# Mutating a minibinder against a cobalamin-binding protein

A tyrosine on one of the target's helices lies against several binder side chains at once, in a site that mixes hydrophobic patches with acidic residues. The target is a cobalamin-binding protein from Eubacteriales, possibly a single domain of it, and the binder is a 73-residue, three-helix miniprotein.

Target sequence: METKEALLKKLSDCVFDMEDEEVVDVVKEYIACGYDPEEGMLRGLVDGMKRASGLYEEGEYFVPELIVCSDAMYAGIEEFQKYLPDSEHTSIGKVAIGVVEGDTHDIGKNLVKIMMETGGFDVCDLGRDVPLDKFVDYVKENEVDILCLSSLMTTTMPGMGIVIDKLKEAGLRGKVKIMVGGAPVSPAFAEKIGADGYTGSAIEAVEYAKSLVDA

Starting binder: SNFADAIIEAIKILLRLAREVVKKDPEAASHLLDQAMDIVSNNPDQLSEEEVEEAKREIQEIAEIVLEELERQ

This is the structural model for those sequences.
Amino acid sequence: METKEALLKKLSDCVFDMEDEEVVDVVKEYIACGYDPEEGMLRGLVDGMKRASGLYEEGEYFVPELIVCSDAMYAGIEEFQKYLPDSEHTSIGKVAIGVVEGDTHDIGKNLVKIMMETGGFDVCDLGRDVPLDKFVDYVKENEVDILCLSSLMTTTMPGMGIVIDKLKEAGLRGKVKIMVGGAPVSPAFAEKIGADGYTGSAIEAVEYAKSLVDA
Amino acid sequence: SNFADAIIEAIKILLRLAREVVKKDPEAASHLLDQAMDIVSNNPDQLSEEEVEEAKREIQEIAEIVLEELERQ
Repeated sequence: METKEALLKKLSDCVFDMEDEEVVDVVKEYIACGYDPEEGMLRGLVDGMKRASGLYEEGEYFVPELIVCSDAMYAGIEEFQKYLPDSEHTSIGKVAIGVVEGDTHDIGKNLVKIMMETGGFDVCDLGRDVPLDKFVDYVKENEVDILCLSSLMTTTMPGMGIVIDKLKEAGLRGKVKIMVGGAPVSPAFAEKIGADGYTGSAIEAVEYAKSLVDA
Repeated sequence: SNFADAIIEAIKILLRLAREVVKKDPEAASHLLDQAMDIVSNNPDQLSEEEVEEAKREIQEIAEIVLEELERQ
């Protein structure tokens, strides 16, 4: 019905004009017409984001506008991905990761998460300020090879030990390997609470996690 | 492939914008960074090992800046 060039312009305009809800419908129309998804992403969505970036450089768009434009581009990419062949990847293990209750610092956790995901793990991110029982409930209800606990505050570190104790009390301790991390966490603390491992960096976390699932 | 080019360009613009805004709005930079990380993770067959490692390196650099800016606040 619509030409490819008209739909490409609509995709670009949706991103540029911050139409983060409409963009999904335009992607569906573009695909229904049989046009190439990569061309739609590059000449449509990414083009729109480049146009928005240009207005930001000129002082016509500000950070709030950039965020909505990026949300529109992301939503469009996510929709295009539904029409592409799925990759059949065998995960080398399942990881659950979270920041213990009382602690809202999550940037270090997010670095570990991306390193684990790109290292071949299937990662479930439980978030930050996670109630301690939620870690236990997740291990109970799901297949988890490794549970990663994070704390950046000495006042919340004891929560890591409480999670381990709760897993023991529930008869689940043997189901999962437990890694602990964060700036105040030490190898001595990890040993004291009965964790299986400690790592000081996101890169070391991936290599250690691989060793735990190979055992 | 040409699909890989579109994914790489999307990642690059998100990371460039994250770096551009990180000093004034580290939370917005974190948002853009999360989008880039999700795109990398969701497209494991579309990126070469070299492209993934380059993206991870830039992601780590920006995340370190985000951390520094949030600590100042």

All structures and binding outcomes here are computed, not measured. Each mutant is built on the running best and compared with it. Mutations always refer to the binder.

## 1. I13L and D34Y

With I13L and D34Y, the modelled interaction gets stronger. On helix 1, L13 stays against target M49 and K50 but gives up M73. On helix 2, D34 only grazed target N110, whereas Y34 lies against D106, I107 and N110 and hydrogen-bonds to D106 and the I107 backbone. The tyrosine's reach is the likelier source of the gain, though neither mutation is tested alone. Both carry forward in the new running best.

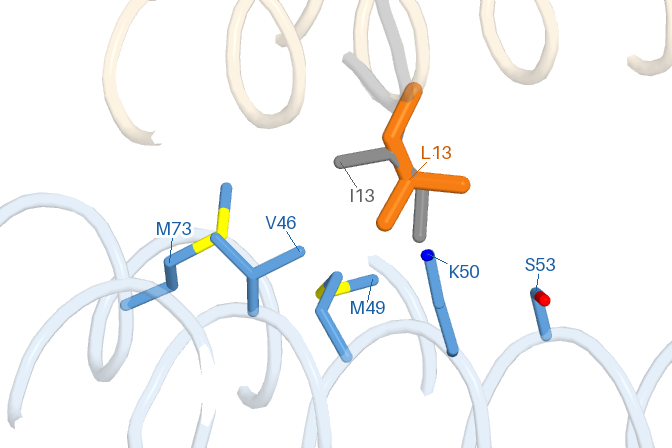
I13L near target M49, K50 and M73, with the old side chain gray, the new one orange and target residues blue. In every panel, a dashed line is a polar contact in that particular model; the discussion ignores those that don't recur across predictions.

## 2. E9Q and A28F

This mutant ranks far lower. Q9 trades helix 1's salt bridge with target K50 for a neutral hydrogen bond. On helix 2, F28 extends from target I67 to V63 and L66, but binder V21 and H31 lose hydrophobic contacts there, suggesting that the ring crowds its neighbors.

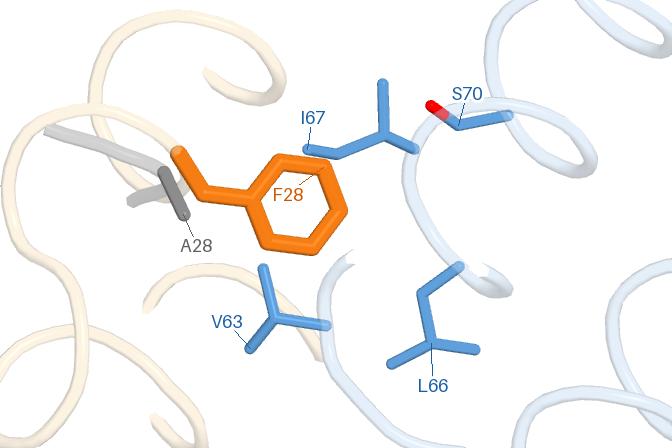
A28F beside target V63, L66 and I67.

## 3. H31L and D38I

H31L with D38I is predicted to diminish binding sharply. Both helix 2 positions keep their nonpolar contacts, with target I67 and Y74 respectively, but the new side chains cannot form the old hydrogen bonds to D71 and Y74. Binder Y34 also loses its bond to target D106.

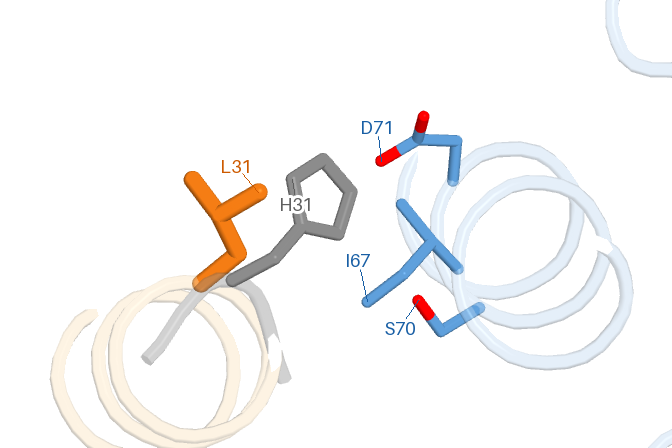
H31L beside target I67, S70 and D71.

## 4. F3Y and S41D

The pairing of F3Y and S41D is computed to be unfavorable. Near the start of helix 1, Y3 keeps target M41 and L84 but leaves P37 and E38. On helix 2, S41 hydrogen-bonded to target E117; D41 instead puts a negative charge near E117 and D122, where repulsion is plausible.

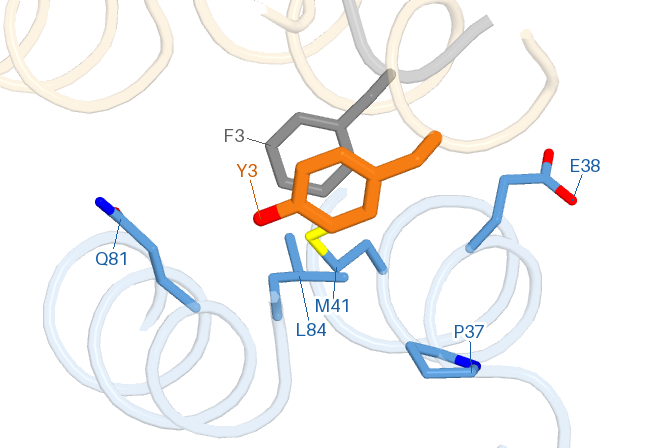
F3Y among target P37, E38, M41 and L84.

## 5. L13M and I39F

These mutations are predicted to be neutral together. M13 touches target M49 and K50 just as leucine did. On helix 2, F39 adds target I77 to the existing Y74 contact, while binder S30 and V66 slip off target I107. The running best stays unchanged.

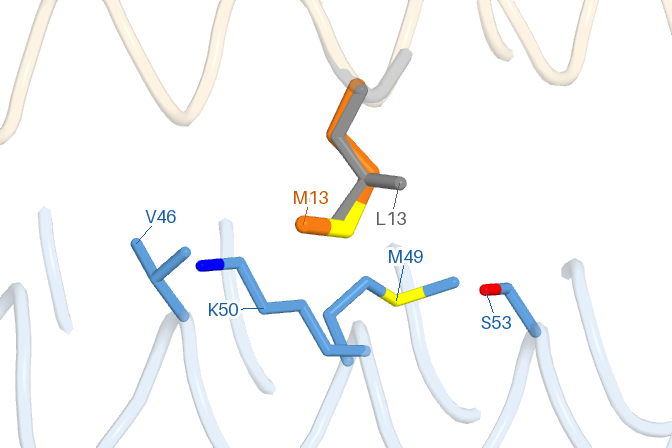
L13M beside target M49 and K50.

## 6. A10M and Q35L

The modelled interaction gets weaker with A10M and Q35L. On helix 1, A10 touched only target M73; methionine also reaches M41, L45, V46 and I77. On helix 2, L35 remains against target S70 and Y74 but forfeits glutamine's hydrogen bonds to S70 and D71. Either the lost bonds or crowding at position 10 could outweigh the added hydrophobic contact.

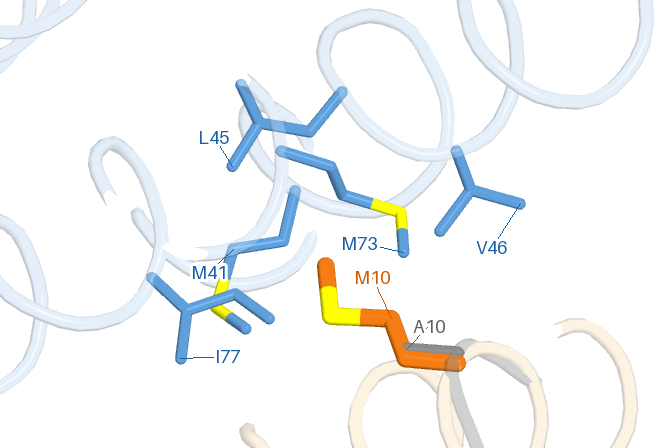
A10M among target M41, L45, V46, M73 and I77.

## 7. H31K and K56F

H31K plus K56F ranks lower. K31 keeps target I67 and turns the hydrogen bond with D71 into a salt bridge. On helix 3, F56 keeps target M115 and gains L111, A202 and I203, but abandons lysine's hydrogen bond to T118. That loss may matter, although the contacts give no clear explanation.

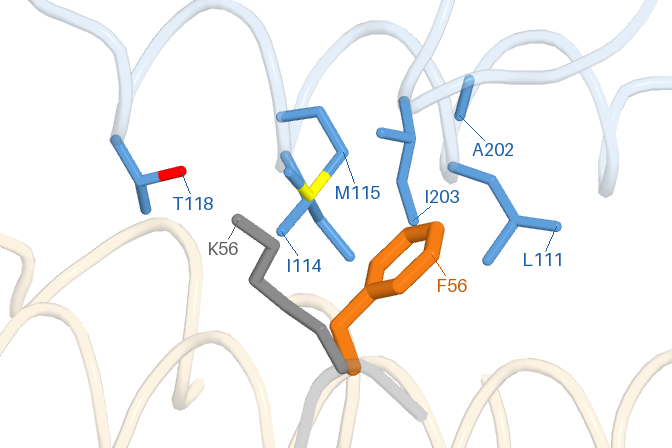
K56F near target L111, M115, T118 and I203.

## 8. R16H and L32F

This mutant ranks about level with the running best and is not kept. On helix 1, H16 hardly reaches target E57, with which arginine formed a salt bridge. On helix 2, F32 spreads from target I67 onto L66 and S70. The effects may cancel, or both may be small.

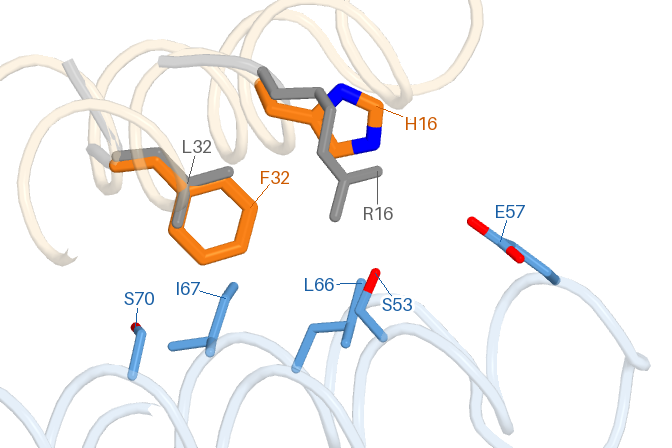
R16H and L32F with target E57, L66, I67 and S70.

## 9. L17W and M37H

Together, L17W and M37H are predicted to be strongly deleterious. On helix 1, W17 keeps target L66, adds Y56 and E57, and hydrogen-bonds to S53, while binder V21 loses target Y56. On helix 2, M37 lay along target N110, L111 and I114; H37 retains only I114 of these and hydrogen-bonds to E117. The new bonds may be poor compensation for a disturbed hydrophobic fit.

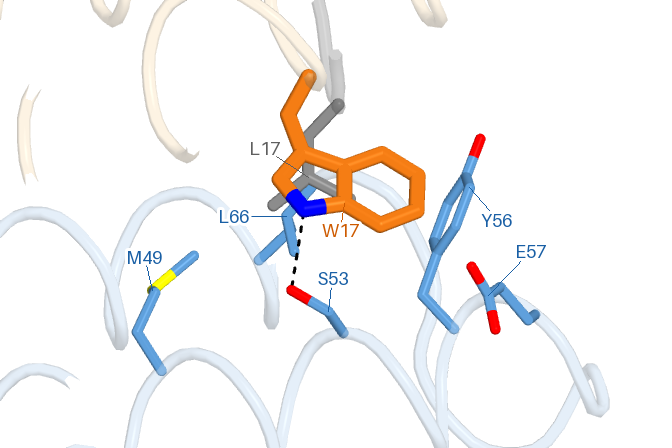
L17W near target S53, Y56, E57 and L66.

## 10. L13F and Q35H

The modelled interaction gets much weaker with L13F and Q35H. F13 adds target S53 to M49 and K50, while nearby binder L17 loses target L66. H35 still hydrogen-bonds to target D71 but no longer to S70. Both mutants at position 35 lose that bond, hinting that glutamine's flexible amide suits this spot.

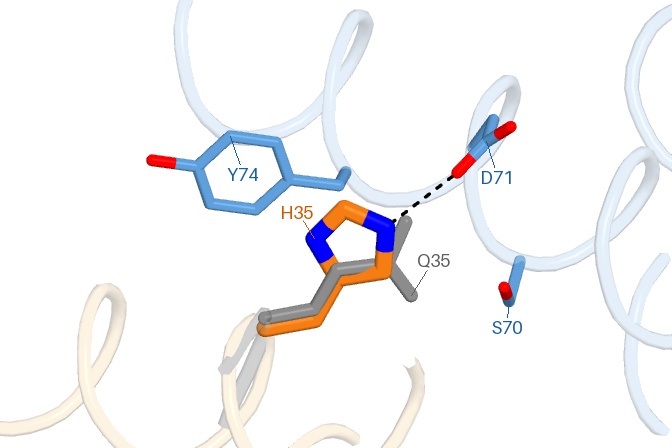
Q35H beside target S70, D71 and Y74.

## 11. A6I and Y34G

A6I with Y34G is computed to be highly unfavorable. On helix 1, I6 adds target E38 to alanine's contacts with M41 and L42. G34 surrenders everything tyrosine did at target D106, I107 and N110, and glycine tends to destabilize helices, making it the likelier cause.

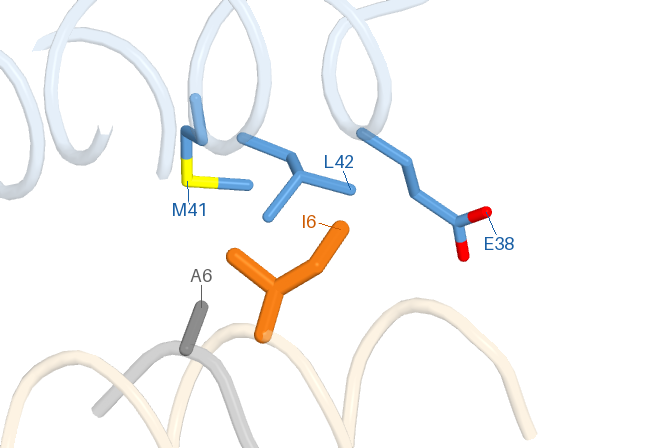
A6I beside target E38, M41 and L42.

## 12. F3Y and P44R

F3Y with P44R is predicted to boost binding. Y3 touches target E38, M41 and L84, losing only P37. Near the end of helix 2, P44 scarcely met target S87; R44 reaches E117 and T118 and hydrogen-bonds to the E117 backbone, bringing positive charge to an acidic area. Since F3Y also appears in the lower-ranked mutant 4, the difference probably lies with its partners, S41D and P44R. Both F3Y and P44R join the running best.

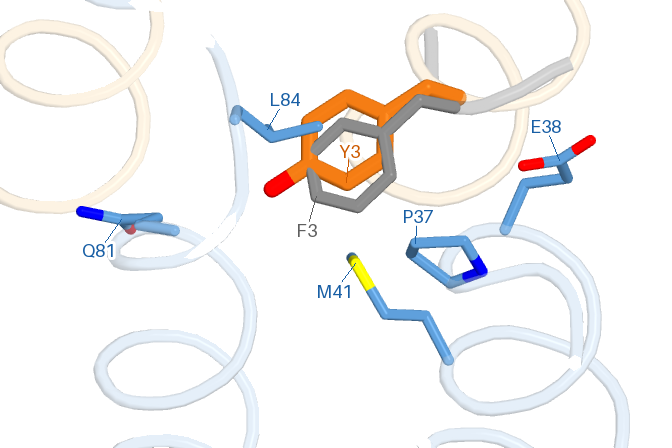
F3Y with target E38, M41 and L84.

## 13. L32E and D38R

The mutant carrying L32E and D38R ranks far lower. E32 hydrogen-bonds to target S70, but gives up leucine's hydrophobic contact with I67 and brings a like charge near D71. R38 touches target Y74 as aspartate did, so position 32 offers the clearer explanation.

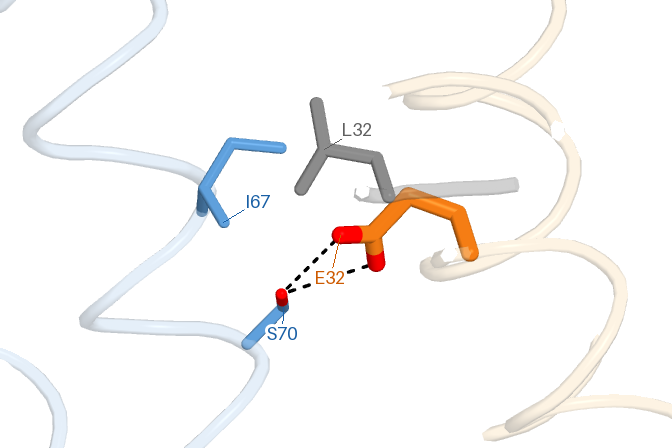
L32E beside target I67 and S70.

## 14. A10L and N42H

A10L and N42H are predicted to diminish binding greatly. L10 adds target V46 and I77 to M73. On helix 2, H42 remains as marginal to target Y74 and Q81 as asparagine was. The contacts do not explain the drop, though both enlargements of A10 occur in lower-ranked mutants.

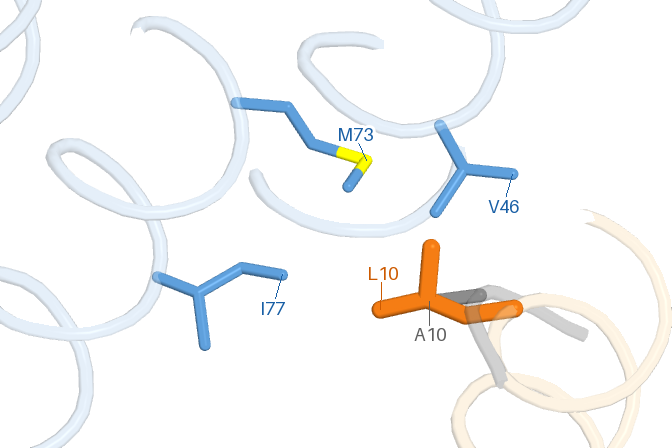
A10L among target V46, M73 and I77.

## 15. M37H and D38V

This combination is computed to be very unfavorable. H37 again leaves target N110 and L111 and hydrogen-bonds to E117, while V38 keeps contact with Y74. Binder Y34 loses its hydrogen bonds to target D106 and the I107 backbone, suggesting that the disturbance spreads along helix 2.

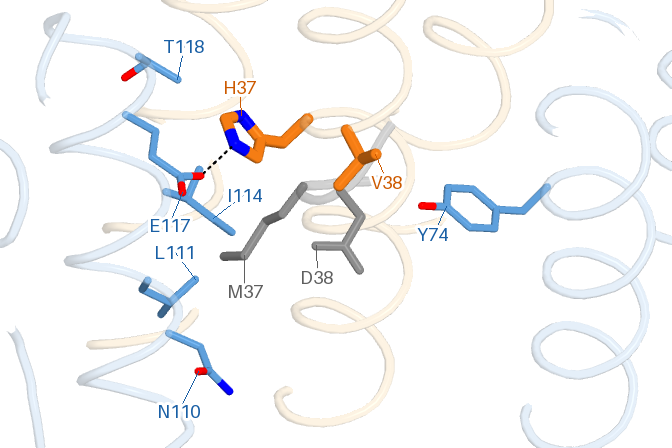
M37H and D38V with target Y74, N110, L111, I114 and E117.

## 16. E20W and M37Y

With E20W and M37Y, the modelled interaction gets far weaker. On helix 1, W20 removes a like charge near target E57 and rests against Y56 and E57, an apparent benefit. Y37, like histidine, shifts from target N110 and L111 toward E117 and T118, and binder Y34 loses target D106. Rings at position 37 seem to fit poorly, though none is tested alone.

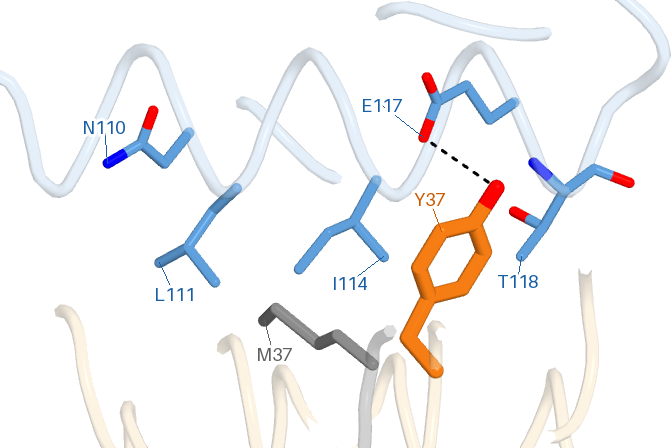
M37Y near target N110, L111, I114, E117 and T118.

## The best design and what the target wants

Mutant 12 is the overall best. It carries F3Y, I13L, D34Y and P44R, ranks higher than the start and has a confidently predicted interface.

Final binder: SNYADAIIEAIKLLLRLAREVVKKDPEAASHLLYQAMDIVSNNRDQLSEEEVEEAKREIQEIAEIVLEELERQ

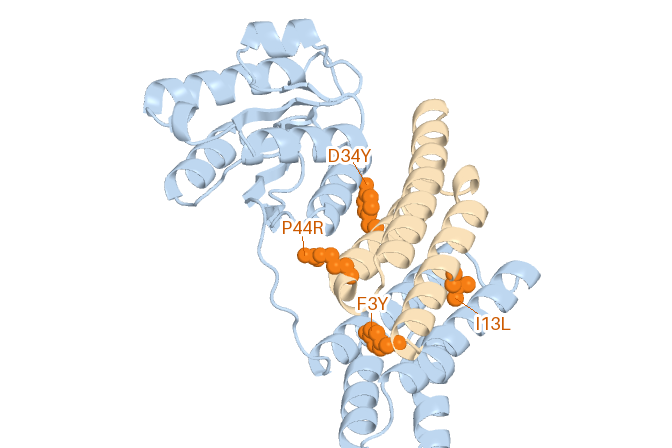
The final complex, with the target pale blue, the binder pale orange and side chains that differ from the start as orange spheres.

Because mutations come in pairs, preferences at single positions are inferences. On helix 1, the predictions favor an aromatic residue at 3 against target M41 and L84, small residues at 6 and 10, glutamate at 9 opposite target K50, and leucine or methionine at 13 against target M49.

Helix 2 carries much of the interface. The predictions favor tyrosine at 34 reaching target D106 and I107, flexible methionine at 37 along target L111 and I114, and a hydrophobic residue at 32 against target I67. They also favor retaining binder D38 beside target Y74, and these hydrogen-bonding side chains: H31 and Q35 toward target D71, S41 and R44 toward target E117, and helix 3's K56 toward target T118.

The predictions disfavor acidic residues at 32 and 41, which face target carboxylates, rings at 17, 28 and 37, glycine at 34, and exchanging hydrogen bonds for hydrophobic bulk. Extra contact alone often fails to improve predicted binding; both improved mutants give a barely engaged position a long side chain that can touch the target and hydrogen-bond to it.